# Side-chain choices for a minibinder against a Bacillales DUF2508 protein

The binder covers a largely helical surface of a DUF2508 domain-containing protein from Bacillales. Leucine, isoleucine and aromatic side chains run along this face, with small alanine and serine residues toward one end and charged residues scattered around them.

Target sequence: MFSKRNKLKKEYDARFIRLLEETRSDWHTAQALESHLDDYNLDAIAKRKSLESIHFYLYKEAKRRQVVYKPN

Starting design, a minibinder of 83 residues: SKFSIDELRLLAKALAQFAEFIDPDSLGAKAFFIDILRIHVKPVGIAKKLLEIVETQPLSNSEIKKLINDYADSLLAAAKALQ

Backbone model:
Amino acid sequence: MFSKRNKLKKEYDARFIRLLEETRSDWHTAQALESHLDDYNLDAIAKRKSLESIHFYLYKEAKRRQVVYKPN
Amino acid sequence: SKFSIDELRLLAKALAQFAEFIDPDSLGAKAFFIDILRIHVKPVGIAKKLLEIVETQPLSNSEIKKLINDYADSLLAAAKALQ
């Protein structure tokens, strides 16, 4: 019971950390693309804002769940 | 003013992965989804109708999770239609 619960949390946190890393990478790639495009590329802006919002929410949720995440 | 096939797939994947981690104790899931839908009103045609529904109804985290997954499926369907 005790060790099974710890194993499930460890597996859950690992999946959460991978998602945080993936969304951070996708967000930063979208930021880089946006910075190289002409002003008012609304689609690039919308993509960056979407990925930024997803990553920021997940970051706040990780803190609430006490998942240790330290991006290098 | 529309997302490409690759962009639709990326956003759908990210939203479905995000929804996987919504639970009864999650905070701000509805507000988050409203923010996404507001960003998508121009590039995604169904986002306006869905935003009107989400803004006006009291929705549980379970219901928000389902709606985000349904929306991710709609983005994938839109990407398939463009192939």

All structures and effects on binding described here come from computation, not measurement.

In the starting design, the binder's first helix lays L11, L15 and F18 against target L51, I54, Y57 and L58, and sets F21 among target Y12, R15, F16 and L19. Its second helix uses F32, I36, I39 and H40 to cover the target from A46 to Y57, and loops add contacts at either end. Each mutant is compared with the baseline, meaning the best design up to that point.

## The end of the site around target L42 and K47

K42L, in the binder loop after the second helix, is predicted to be very helpful. The original lysine only grazes target L42, which happens to share its number, and the new leucine keeps no steady contact with the target. The contacts therefore do not explain so large a gain. Leucine may suit the binder's own structure better here, but that is only an inference. K42L is carried forward into the baseline.

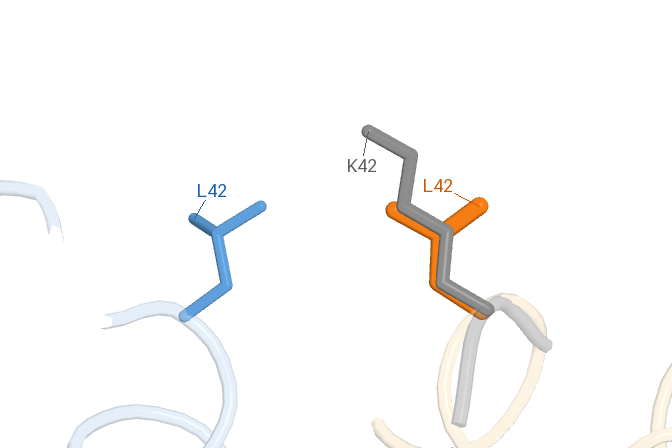
Binder mutation K42L near target L42, with the old side chain in gray, the new one in orange and the target in blue. Each close-up shows one of several predicted models, with close polar atoms joined by dashes; some don't hold up in repeat predictions, and the text doesn't count them.

The calculation favors E7T, near the start of the binder's first helix. Both glutamate and threonine rest against target K47, so the contact survives with a shorter, uncharged side chain. Elsewhere, binder L11 gains packing against target S50 and binder S26 gains a hydrogen bond to target R65, while binder S1 loses its hydrogen bond to target D43.

The glutamate makes no salt bridge with that lysine in the model, so its charge may contribute little, and threonine may let the helix settle more comfortably. The baseline now carries K42L and E7T.

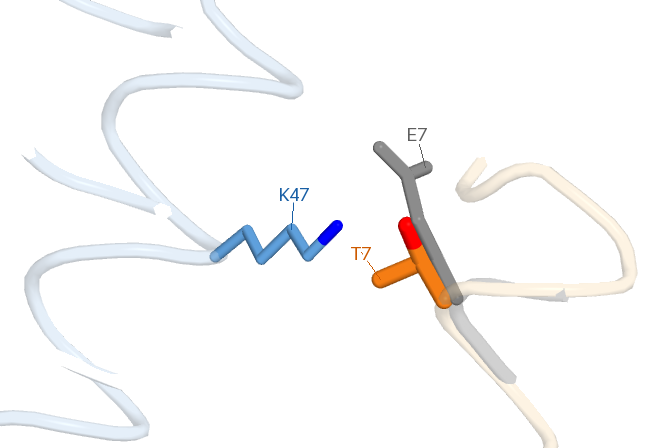
Binder mutation E7T beside target K47.

## The second helix and the loop that follows it

I39M, in the binder's second helix, is predicted to be harmless but brings no gain. Isoleucine lies against target A46 and K49, whereas the longer, more flexible methionine keeps only K49. Binder S1 and the backbone of binder K2 pick up hydrogen bonds to target D43. At the other end of the site, binder S26 loses its bond to target R65 and binder L27 leaves target R64. These changes appear to balance, and the baseline keeps I39.

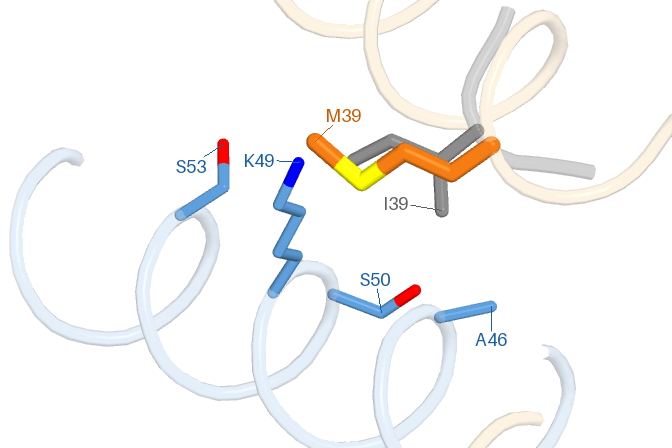
Binder mutation I39M with target A46, K49, S50 and S53.

Enlarging the aromatic ring earlier in the same helix, with F32W, is predicted to be tolerated. Phenylalanine covers target S53, I54 and Y57. Tryptophan stays against I54 and Y57 and hydrogen bonds to both the side chain and the backbone of S53, as its ring NH offers polar chemistry that phenylalanine lacks.

Binder F18 also reaches target I54 and binder D23 leans on target R65, but binder I36 comes away from target S50. New hydrogen bonds must replace bonds to water, which may be why they yield no net benefit here. The binder retains F32.

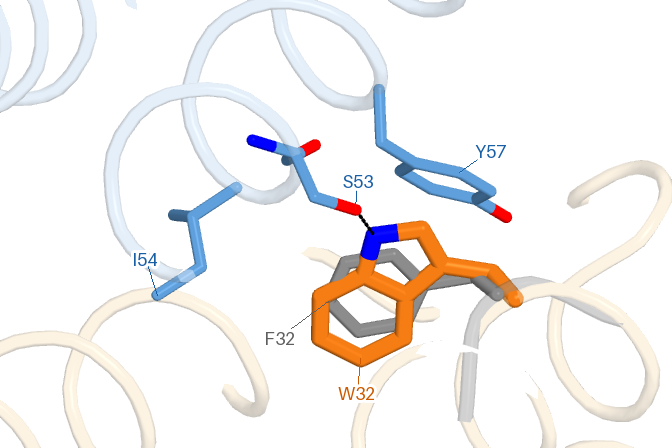
Binder mutation F32W with target S53, I54 and Y57.

P43Y, in the loop beyond the second helix, is neither favored nor disfavored by the calculation. Proline only brushes target A46. Tyrosine spreads across target L42, D43 and A46 and hydrogen bonds to the backbone of target L42. The larger footprint may be offset by the loss of proline's rigidity, or contact at this edge may simply be worth little. The mutation is not kept.

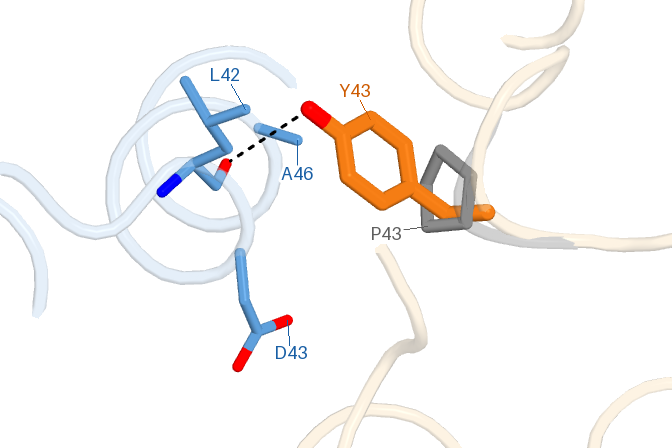
Binder mutation P43Y with target L42, D43 and A46.

I36Y, on the second helix, is predicted to be damaging. Isoleucine sits against target S50, while tyrosine keeps that contact, hydrogen bonds to the serine and extends to target I54. Farther away, binder T7 and L10 gain packing against target D43 and K47 respectively, and binder Q17 gains a hydrogen bond to target E22.

The losses, however, span the site. Binder L11 leaves target L51, binder I39 leaves target A46, and the backbone of binder F21 loses its hydrogen bond to target R65. A reasonable inference is that the ring is too bulky for this central spot and shifts the whole binder. I36 stays in the baseline.

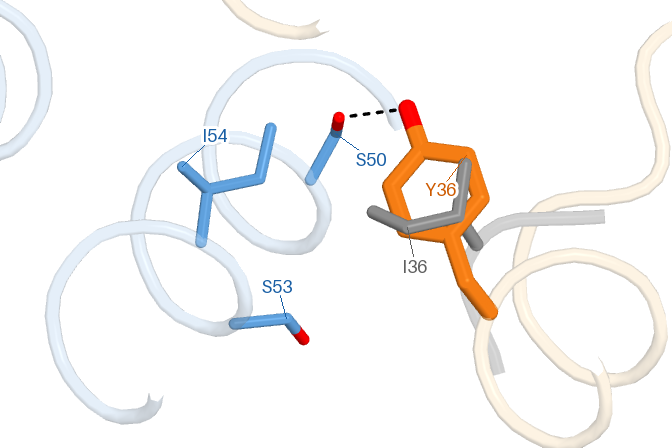
Binder mutation I36Y with target S50, S53 and I54.

The calculation is indifferent to I39V. Valine is one carbon smaller than isoleucine but branches in the same way near the backbone, and it preserves the packing against target A46 and K49. Together with the methionine mutant, this suggests that the position accepts aliphatic side chains of several sizes. The baseline is unchanged.

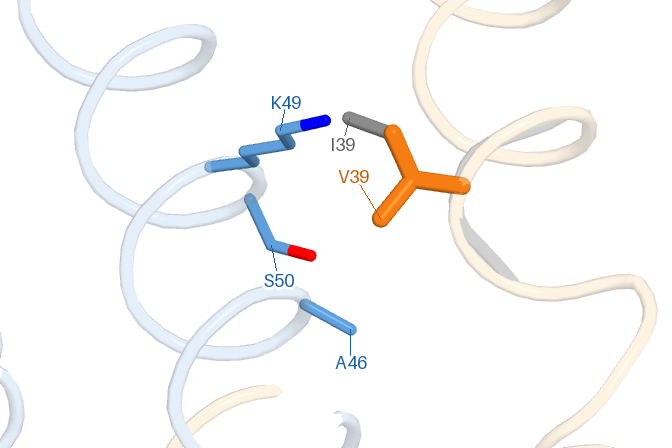
Binder mutation I39V with target A46, K49 and S50.

P43R is predicted to be harmless, with no advantage over the baseline. In place of proline's glancing contact with target A46, arginine lies along target L42 and D43 and forms a salt bridge with D43. An aromatic and a charged residue have now both added contacts from this loop position without changing the outcome, which suggests that this rim offers little reward. The binder keeps P43.

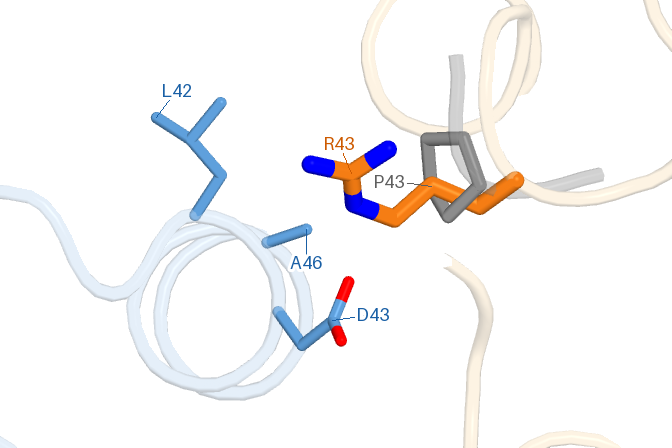
Binder mutation P43R with target L42, D43 and A46.

## The loops facing target R64 and D43

In the loop between the binder's first and second helices, D25W is predicted to be tolerated. Aspartate makes only marginal contact with target R64, and the mutant forms a backbone hydrogen bond to that residue. Binder T7 also gains packing against target D43. The large indole ring itself finds no steady surface to cover, which may be why it adds nothing. The mutation is not carried forward.

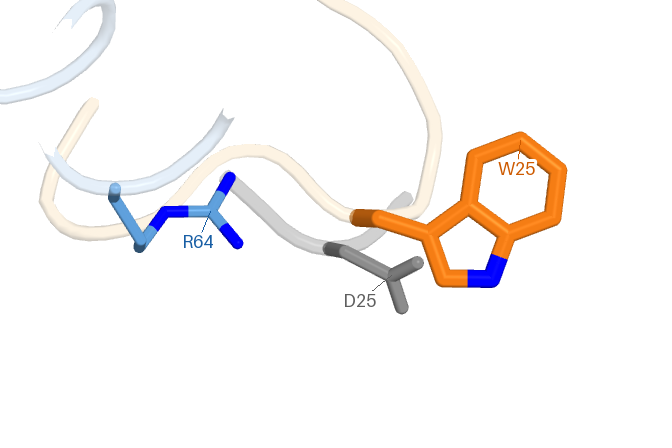
Binder mutation D25W beside target R64.

Removing a side chain near the binder's N-terminus, with K2G, makes no appreciable difference to the prediction. In the current baseline the lysine only skims target D43, and glycine does the same. That aspartate gains a hydrogen bond from binder S4 and packing from binder T7. It seems able to pair with several residues at this end of the binder, with no need for the lysine side chain. The baseline still has K2.

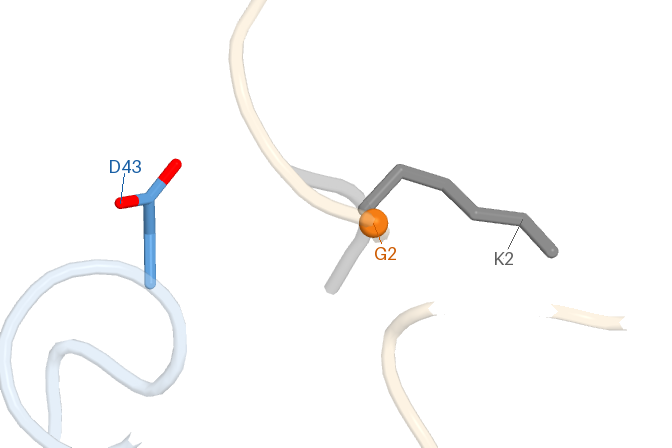
Binder mutation K2G beside target D43.

D25E comes out neutral in the calculation. Glutamate keeps the negative charge and lengthens the side chain, but the faint contact with target R64 gives way to no steady contact at all. An acid near an arginine does not necessarily form a salt bridge, especially if both can remain in water. Neither tryptophan nor glutamate changes the outcome here, and binder D25 remains.

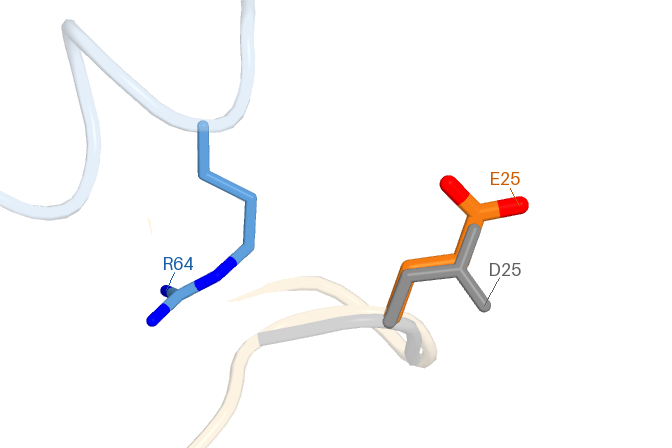
Binder mutation D25E beside target R64.

## The first helix opposite target L19 and E22

A14R, in the middle of the binder's first helix, is predicted to be advantageous. Alanine scarcely reaches target I54, whereas arginine extends to target E22 and D26 and forms salt bridges with them. The backbone of binder K2 also gains a hydrogen bond to target D43.

Target E22 and D26 lie about a helical turn apart, so they present a shared negative patch that suits arginine's long reach and broad, positively charged tip. This pairing is the likeliest source of the gain, and replacing alanine sacrifices almost no contact. A14R joins K42L and E7T in the baseline.

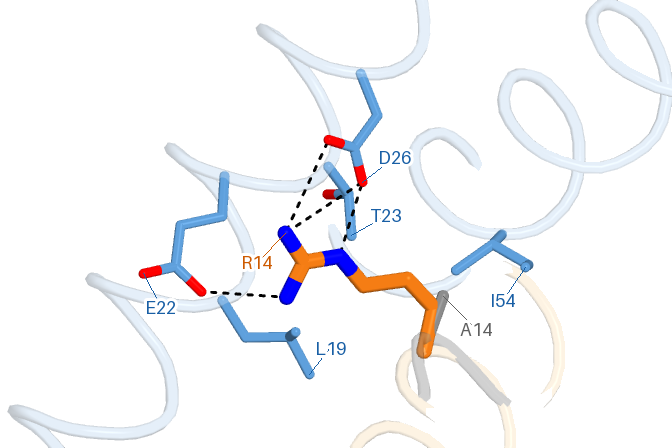
Binder mutation A14R with target L19, E22, T23, D26 and I54.

One turn along the same helix, Q17N is predicted to be harmless. The shorter amide rests against target L19 just as glutamine does. Binder R14 adds packing against target E22, and binder D23 no longer sits close to the like charge of target E61. Both changes look useful, yet the mutant is level with the baseline, so the binder keeps Q17.

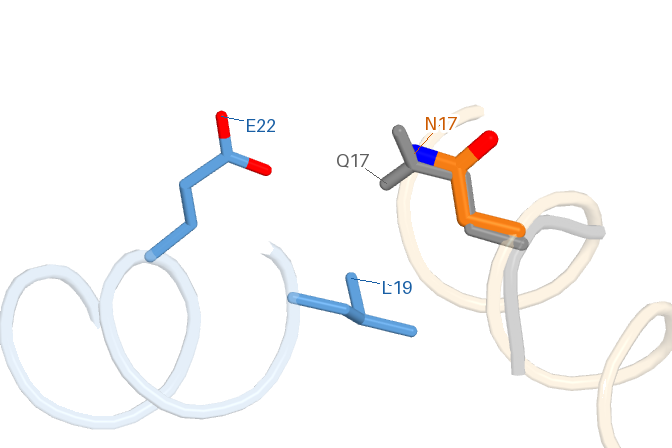
Binder mutation Q17N with target L19 and E22.

## The surface around target Y57 and S53

The calculation shows no preference for or against G28I, in the loop leading to the second helix. Glycine hardly meets target Y57, while isoleucine packs against it. That tyrosine also gains packing from binder A31 and a hydrogen bond from binder D35, and binder R14 reaches target I54.

In exchange, the backbone of binder L27 loses its hydrogen bond to target Y57, and binder F32 comes off target S53. The mutant appears to trade one arrangement around the tyrosine for another of similar worth. It is not adopted.

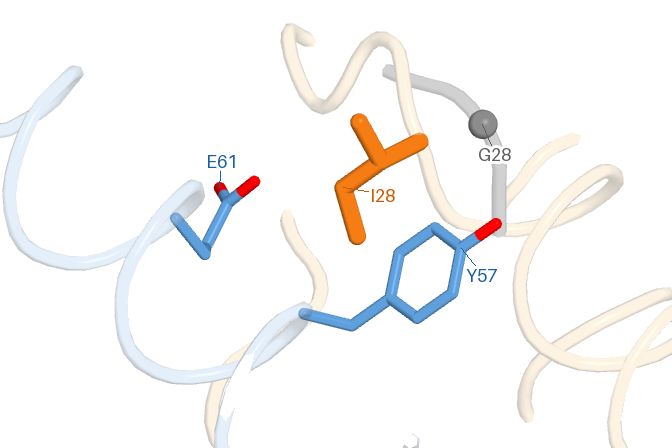
Binder mutation G28I with target Y57 and E61.

D35V, in the second helix, is predicted to be tolerated without being helpful. Aspartate has no steady contact with the target, and valine only brushes target S53. Elsewhere, binder R14 gains packing against target E22. Position 35 probably lies too far to the side for a small hydrophobic residue to bury much surface, and the baseline retains the aspartate.

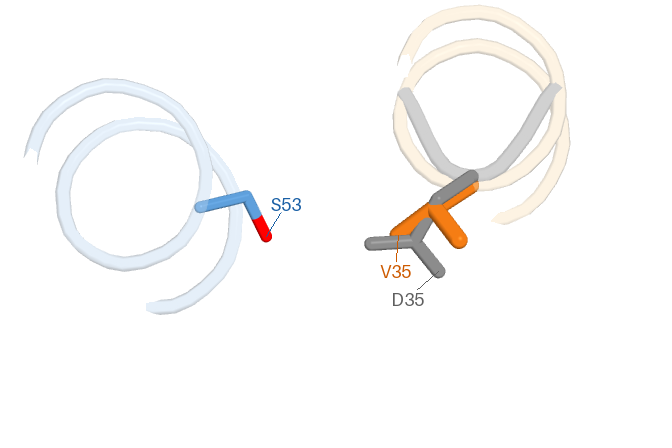
Binder mutation D35V beside target S53.

## The rims at target D43 and R15

F3L, in the binder's N-terminal loop, is predicted to be neither helpful nor harmful. Phenylalanine lies against target A46 and K47, while leucine contacts target D43 instead. Binder S4 hydrogen bonds to that aspartate through both backbone and side chain, and binder T7 bonds to it too, as the backbone of binder K2 lets go. The terminus seems able to rearrange enough to make up for the missing ring. F3 stays in the binder.

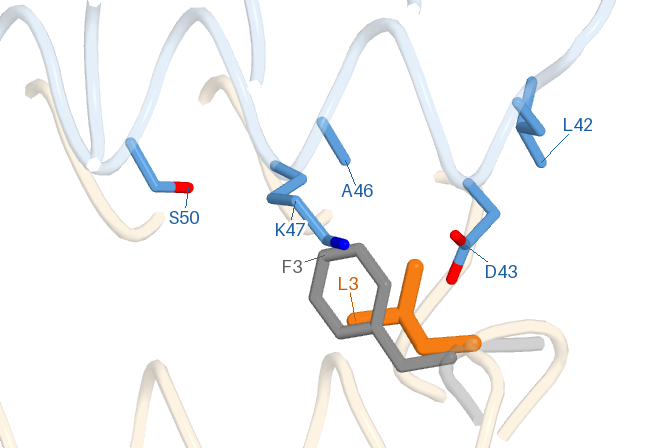
Binder mutation F3L with target L42, D43, A46, K47 and S50.

Neutralizing an acid near the end of the first helix, with E20Q, is predicted to be harmless. Glutamate forms a salt bridge with target R15, whereas glutamine has only slight contact with target Y12. Binder D23 gains a hydrogen bond to target Y12 and moves away from the like charge of target E61, but loses its salt bridge with target R64.

The backbone of binder D25 bonds to target R64, and binder R14 gains packing against target E22. Either the bridge to target R15 is worth little or these shifts compensate for it. The baseline keeps E20.

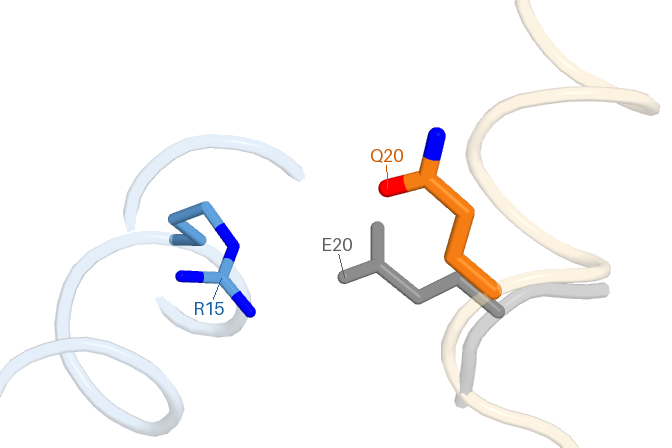
Binder mutation E20Q beside target R15.

## The interface as a whole

The best design of the series carries E7T, A14R and K42L. The calculation favors it over the starting design by a large margin, and its interface is predicted with confidence.

Final sequence: SKFSIDTLRLLAKRLAQFAEFIDPDSLGAKAFFIDILRIHVLPVGIAKKLLEIVETQPLSNSEIKKLINDYADSLLAAAKALQ

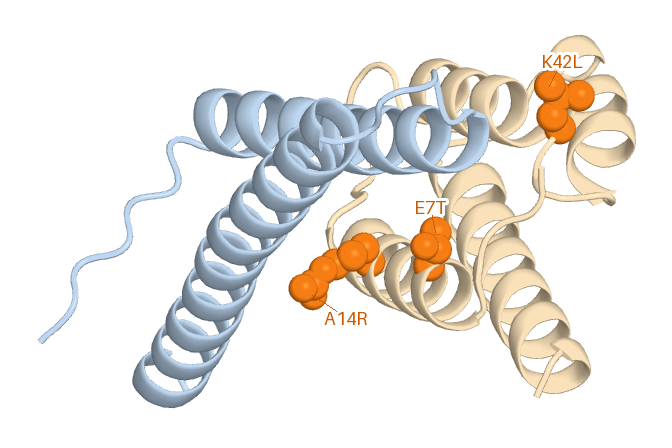
The whole final complex, with the target in pale blue, the binder in pale orange and the side chains from E7T, A14R and K42L as orange spheres.

The predictions favor a binder that covers the target's hydrophobic stripe with closely fitted helices. On the first helix, binder L10, L11 and L15 cover target L51 and I54, binder F18 meets target Y57 and L58, and binder F21 sits among target Y12, R15, F16 and L19. None of these binder positions is mutated here, so their importance is inferred from the modelled contacts alone.

On the second helix, binder position 32 accepts either phenylalanine or tryptophan over target I54 and Y57, and position 39 accepts isoleucine, valine or methionine. At position 36, which faces target S50 alongside binder H40, the predictions prefer compact isoleucine to tyrosine. A bulky ring there is the clearest thing to avoid.

Around this core, the predictions favor arginine at binder position 14 for the acidic patch of target E22 and D26, and threonine over glutamate at position 7, beside target K47. Leucine at binder position 42 gives the largest predicted gain and is worth keeping, although no target contact accounts for it.

The substitutions tried at binder positions 2, 3, 17, 20, 25, 28, 35 and 43 leave predicted binding about the same, even when they add or remove a salt bridge. Extra contacts alone are thus a poor guide on this target. The predictions favor side chains that complement the surface while leaving the central packing in place.